The target is an archaeal TrmB family transcriptional regulator.

Target sequence: MEINFKKLEKVLAEVLESEAASKIYLTVYRKRGLKSKDIARLTKLHPSTVRNCLYELCRQRVLHRKKNEEAKVGKNPYVYFATPPDTLIKRYIKRLESELDQLARLAGAKIEIRFKEERGC

Starting minibinder: MRAFRKAKKDAIEASERGDEEATIRALRELERIDEQSPGKEGMGIEYILFISVASLVLEKQRRERQ

A model of the two together, with the target as the first chain:
């Protein structure tokens, strides 16, 4: 299956509410784990932007980090890994459903968004 | 898109604290943003859904004031 990463980047920029965050996330996802300096090099984003985005993305569990126990003194010891994109989209849809339903109740309406599973039993 | 995100956030936060008046004010702001939109560039499914829900709620509010 071939993925159109340009389209996926645009969708994730909406989901993550940041073009920089989307670019960072996809770079980490495609490379299956990266250190901060590699992320900055590959995205061509300013290191301070990358640092701020990595902090926020980890806080939101969009990325997670693992300490590299072989890291030398004075280096950032973390390798960053991406939460699977389908997990992110499902989280986003559930949050969207909750927010829309919350507002719709002022009109006496209920909103439900469902992922349909193809596997029975 | 900044105005949409702010109005959406205002509506959600007001609704979470139970402030119906502030919620309605934020939904009116969403309606205004949609009426004054210079184009549809950057519009996604989230925008369409929130504008639709805002319209639904505001129409019900107008009807009940009758």
């Amino acid at each position: 299956m071939e993925i159109n990463f340009k389209k996926l980047e645009k969708v994730l920029a909406e989901v993550l509410e940041s073009e920089a965050a989307s670019k960072i996330y996809l770079t980490v996802y495609r490379k299956r784990g990266l250190k901060s300096k590699d992320i900055a090099r590959l995205t061509k984003l300013h290191p301070s932007t990358v640092r701020n985005c990595l902090y926020e993305l980890c806080r939101q569990r969009v990325l997670h980090r693992k300490k590299n126990e072989e890291a030398k003194v004075g280096k950032n010891p973390y390798v960053y890994f991406a939460t699977p994109p389908d997990t992110l989209i499902k989280r986003y849809i559930k949050r969207l459903e909750s927010e829309l339903d919350q507002l719709a109740r002022l009109a006496g309406a209920k909103i439900e968004i469902r992922f349909k599973e193809e596997r029975g039993c | 898109m900044r105005a949409f995100r702010k109005a959406k956030k205002d509506a959600i936060e007001a609704s979470e604290r139970g402030d119906e008046e502030a919620t309605i004010r934020a939904l009116r702001e969403l309606e205004r943003i949609d009426e004054q939109s210079p184009g549809k560039e950057g519009m996604g499914i989230e925008y369409i859904l929130f504008i639709s829900v805002a319209s639904l709620v505001l129409e019900k509010q107008r009807r009940e004031r009758q």

All structures and binding effects here are model predictions, and experiments might show otherwise.

## Round 1

I12Y+G42L+V53I was modeled, and it appeared to impair binding severely. In the starting binder, Ile12 (helix 1) lay against target Glu99 and Leu103, Val53 (helix 3) met target Leu100, Leu103 and Ala104, and Gly42 (helix 3) had no stable partner. All three swaps added bulk, and the variant could not be placed reliably.

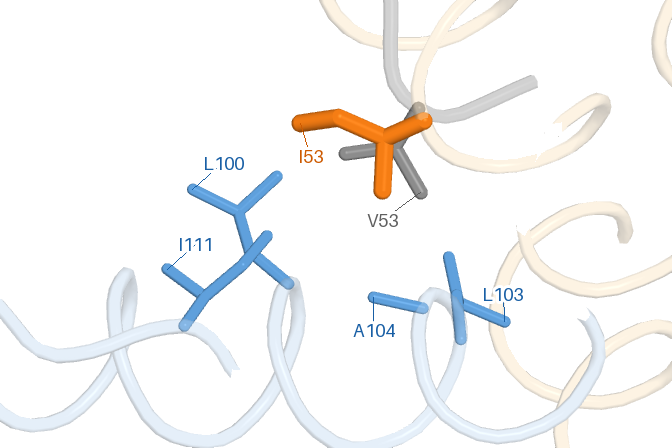
V53I beside target Leu100, Leu103, Ala104 and Ile111, with the variant overlaid on the earlier pose (old side chain gray, new orange, target residues blue). Throughout, dashed lines are the polar contacts of just the one model drawn; the text counts only contacts that most of the models share.

## Round 2

For I12Y+V53I, predicted binding was much weaker than for the current lead, still the starting design. No dependable pose emerged even with binder Gly42 retained, so leucine there was not the sole problem.

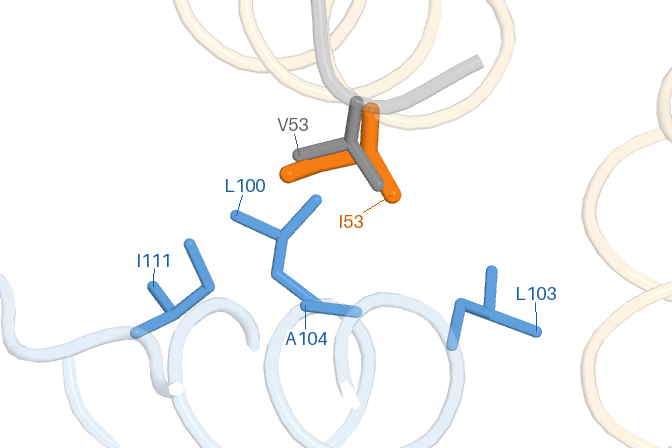
V53I with target Leu100, Leu103, Ala104 and Ile111.

## Round 3

Variant I12Y+G42L behaved in the model as a badly compromised binder. Keeping binder Val53 did not restore a credible pose. The common swap so far, I12Y, put a large ring where isoleucine had fitted, but it had not been tested alone.

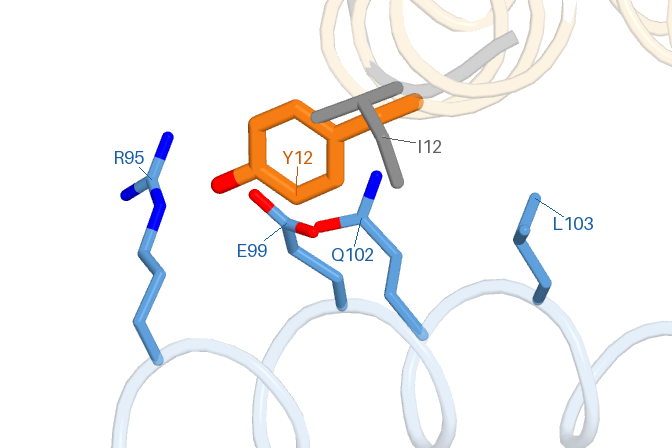
I12Y with target Arg95, Glu99, Gln102 and Leu103.

## Round 4

In the I12Y+S15A+G42L variant, predicted binding was far stronger, and it became the current lead. The binder shifted, with Tyr12 lying against target Gln102, Leu103 and Leu106. Its Leu42 reached target Val11, Glu14 and Tyr92 and formed a backbone hydrogen bond with Glu14. Binder Lys8 switched its salt bridge from target Glu17 to Glu99, while binder Arg5 took over Glu17.

Only S15A, in helix 1, separated this variant from round 3. Binder Ser15 had hydrogen-bonded to target Gln102, whereas Ala15 merely grazed target Leu106. Giving up that bond may have let the helix settle where the larger side chains fitted.

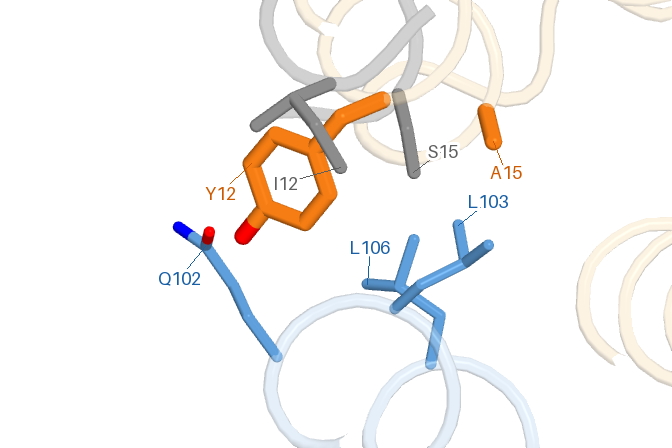
I12Y and S15A with target Gln102, Leu103 and Leu106, the old binder overlaid on the new pose.

## Round 5

The E41R+L42M+A54S variant was predicted to bind far less avidly than the current lead. These helix 3 swaps reversed a charge beside target Glu14, made the side chain against target Val11 and Tyr92 more flexible, and added a hydroxyl near target Leu103. Without a reliable pose, their effects could not be separated.

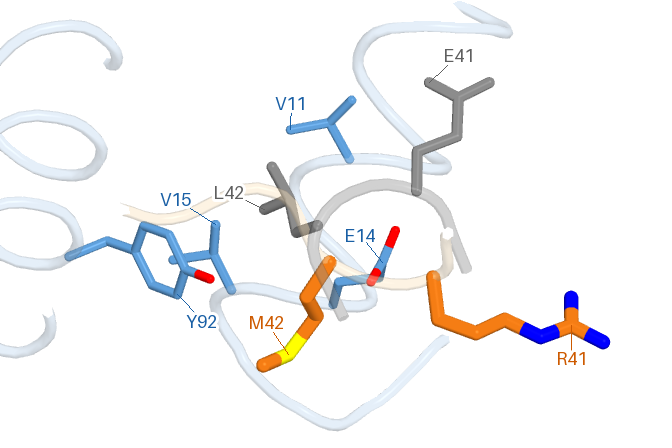
L42M and E41R with target Val11, Glu14, Val15 and Tyr92, the variant overlaid on the earlier pose.

## Round 6

With K8E+E46K, the binder was expected to bind much less readily, and its placement was uncertain. K8E put an acid where lysine had paired with target Glu99. E46K, in helix 3, removed a like charge near Glu99, but also the glutamate that hydrogen-bonded to target Tyr92 and rested against Leu96. Either change could have outweighed the charge relief.

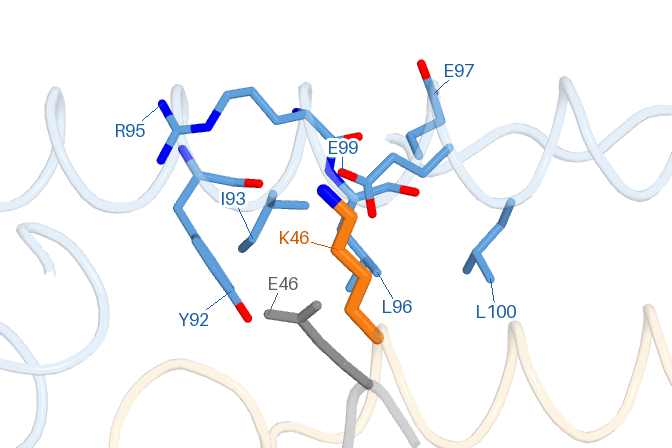
E46K with target Tyr92, Leu96, Glu99 and neighbors, the variant overlaid on the earlier pose.

## Round 7

Modeling L42I+A54M+V57F suggested severely impaired binding, with no trustworthy pose. Isoleucine altered the branching at binder position 42, while the other swaps enlarged helix 3 residues facing target Leu103 and, for Val57, Leu106. All were hydrophobic, so shape or crowding was a plausible cause.

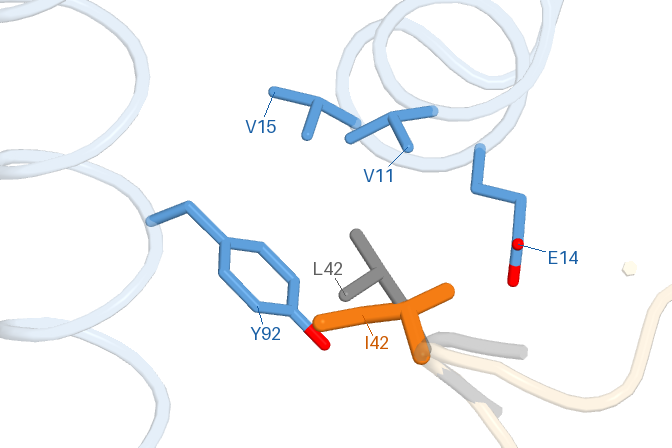
L42I with target Val11, Glu14, Val15 and Tyr92, the variant overlaid on the earlier pose.

## Round 8

For Y12I+L42G, the predicted effect was a large weakening. These reversions removed the binder's ring against target Leu103 and Leu106 and its leucine against target Val11 and Tyr92, leaving no well-defined pose. Only S15A remained, so its benefit apparently required one or both larger residues.

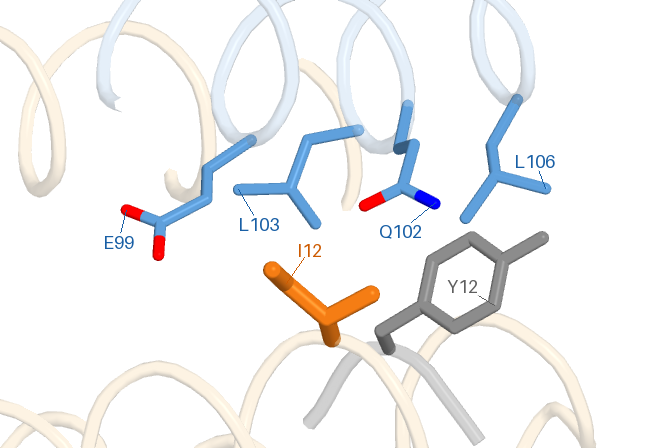
Y12I with target Glu99, Gln102, Leu103 and Leu106.

## Round 9

Variant E16K+K60R behaved in the model much like the current lead, which was retained. Binder position 16 (helix 1) still touched target Leu106 despite the charge reversal, probably through its aliphatic stem. Binder Arg60 (helix 3) preserved lysine's packing and hydrogen bond to the backbone of target Ala107.

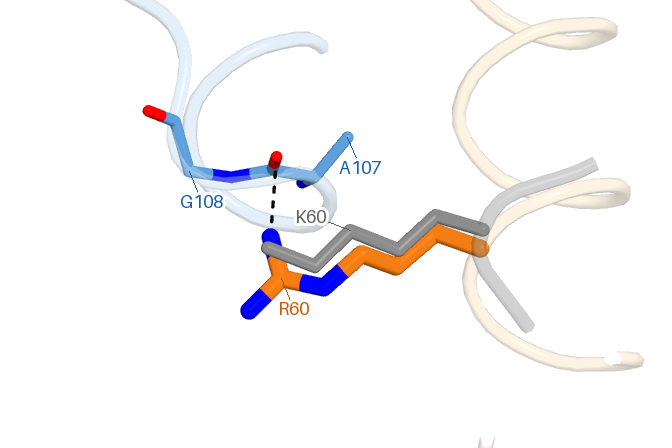
K60R with target Ala107 and Gly108.

## Round 10

In the K40S+F50Y+V53I variant, predicted binding was weaker. Binder Ser40, in a loop, scarcely reached target Glu14, which lysine had lain against. In helix 3, Tyr50 kept target Leu103 but lost Leu100, perhaps because its hydroxyl suited that nonpolar patch poorly. Binder Ile53 gained Leu100, and Gly39 gained a backbone hydrogen bond with target Lys10, but these evidently did not compensate.

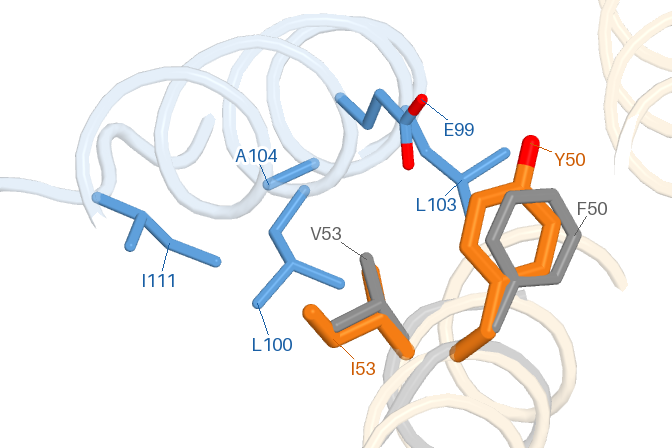
V53I and F50Y with target Glu99, Leu100, Leu103, Ala104 and Ile111.

## Round 11

The E16D+V53A variant was predicted to bind far less avidly. Both swaps shortened side chains, and the binder moved. Its Asp16 lost target Leu106, and Ala53 met target Ile93 instead of Leu103, Ala104 and Ile111. Reduced packing probably loosened the original arrangement, though neither swap was isolated.

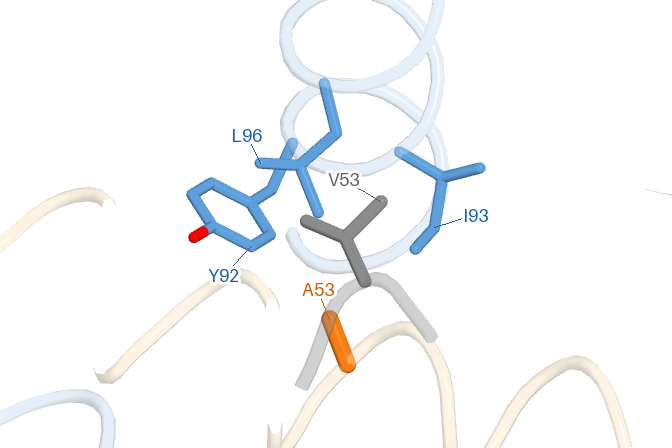
V53A with target Tyr92, Ile93 and Leu96, the old binder overlaid on the new pose.

## Round 12

Carrying M1K+L42F+E46R, the binder was expected to bind much less readily. Its N-terminal Met1 had touched target Glu17, while Leu42 and Glu46 both contacted target Tyr92. The added positive charges might have suited this acidic surface, but two larger residues may have crowded Tyr92. No convincing pose was available to confirm this.

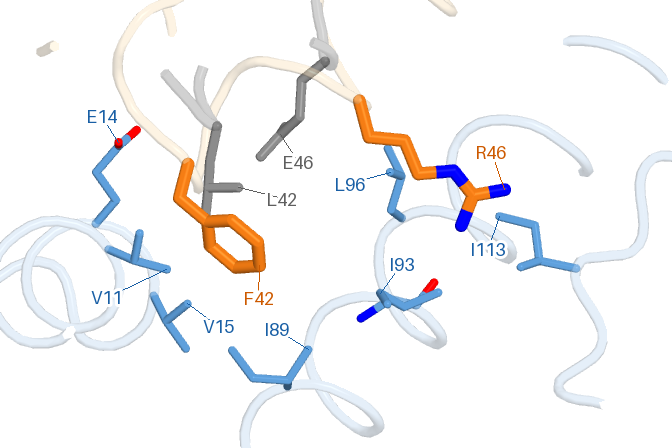
E46R and L42F with target Val11, Glu14, Val15, Leu96 and neighbors, the variant overlaid on the earlier pose.

## Round 13

The next model, R5Y+E46W+K60Y, indicated severely impaired binding and an unresolved pose. Aromatic rings replaced three charged binder residues that had made polar contacts: Arg5 with target Glu17, Glu46 with target Tyr92, and Lys60 with the target Ala107 backbone. The rings were probably poor substitutes in charge or reach.

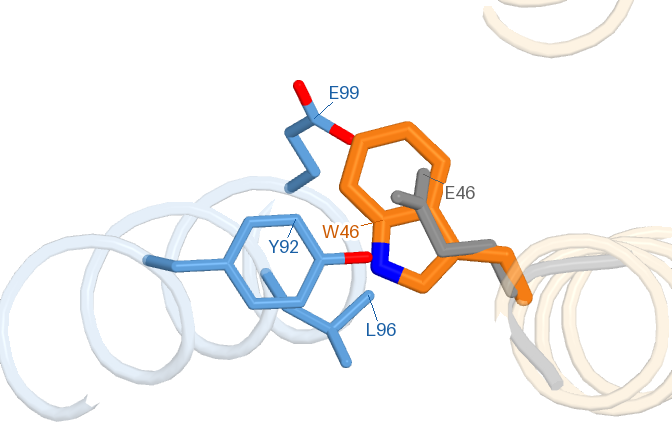
E46W with target Tyr92, Leu96 and Glu99, the variant overlaid on the earlier pose.

## Round 14

For Y12F+K40I+E46I, predicted binding fell far below that of the current lead. The binder lost a hydroxyl at position 12, a positive charge beside target Glu14 and its hydrogen-bonding partner for target Tyr92. No reliable pose showed which mattered.

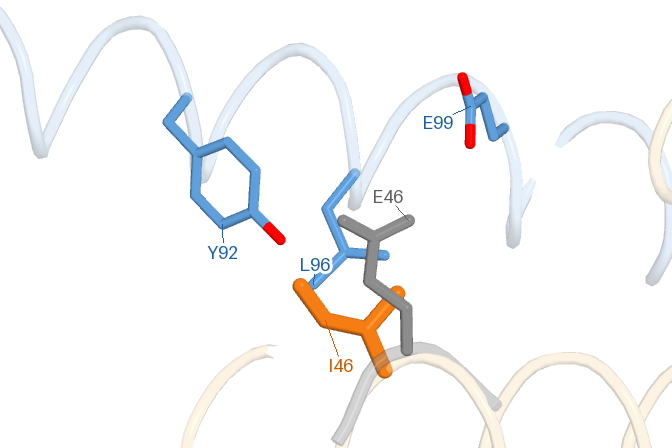
E46I with target Tyr92, Leu96 and Glu99, the variant overlaid on the earlier pose.

## Round 15

Variant A15L+E46I behaved in the model as a greatly compromised binder without a dependable pose. Binder Leu15 added bulk near target Leu106, and Ile46 could not hydrogen-bond to target Tyr92. Every replacement of Glu46 had accompanied a large predicted loss, suggesting that it mattered, although other swaps were always present.

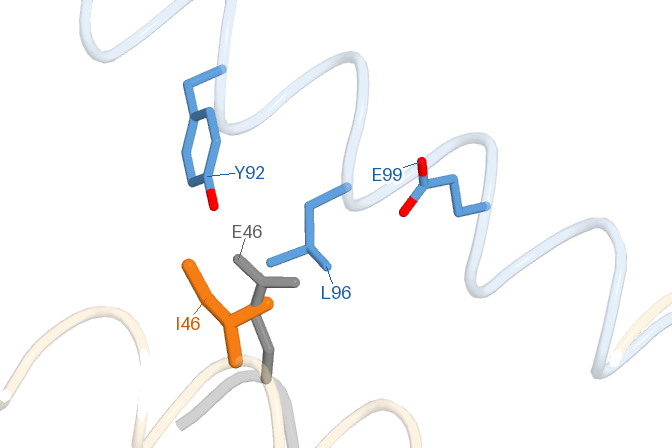
E46I with target Tyr92, Leu96 and Glu99.

## Round 16

In the A11V+D34Q variant, predicted binding was stronger, and it became the current lead. Binder Val11 (helix 1) reached target Leu103, which alanine had stopped touching in round 4, and binder Phe50 gained contact with target Glu99. Binder position 34 (helix 2) had no steady target contact before or after. The added packing offered the simplest explanation, but removing a negative charge could also have contributed.

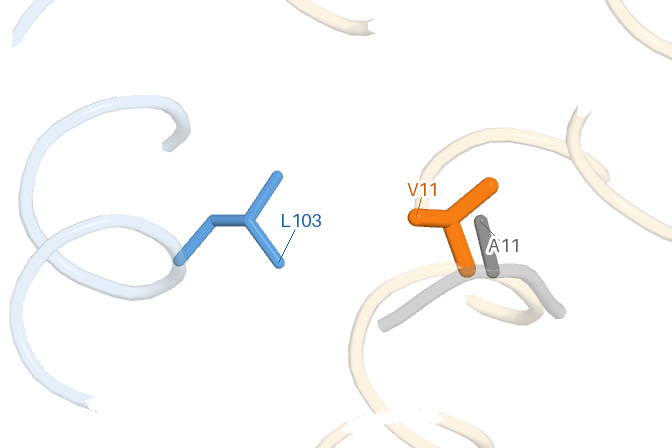
A11V with target Leu103.

## Final design

The best design carried A11V+I12Y+S15A+D34Q+G42L. It had a confidently modeled interface and was predicted to bind far better than the start.

Final sequence: MRAFRKAKKDVYEAAERGDEEATIRALRELERIQEQSPGKELMGIEYILFISVASLVLEKQRRERQ

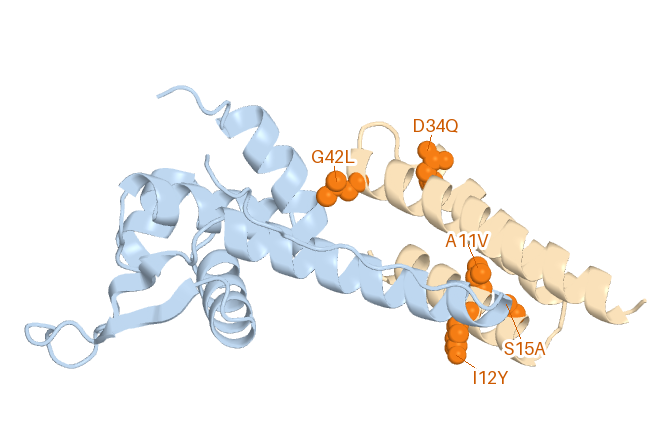
The final complex, with the target pale blue, the binder pale orange and side chains differing from the start as orange spheres.

The predictions favored close nonpolar packing around target Leu103 and neighboring Leu100, Ala104, Leu106 and Ile111, supplied by binder Val11, Tyr12, Leu49, Phe50, Val53 and Val57. At a second patch, target Val11, Glu14 and Tyr92, they favored binder Leu42. Alanine at binder position 15 was preferred to serine when Tyr12 and Leu42 were present.

Around this core, the favored designs kept basic binder residues at 5 and 8 for target Glu17 and Glu99, and glutamate at 46 for target Tyr92 despite a nearby like charge. Long side chains at binder positions 16 (glutamate or lysine) and 60 (lysine or arginine) were tolerated.

On the evidence of combined swaps, the predictions argued against replacing binder Leu42 or Glu46, shortening positions 16 and 53, adding bulk at 15, 54 or 57, and giving up the salt bridges.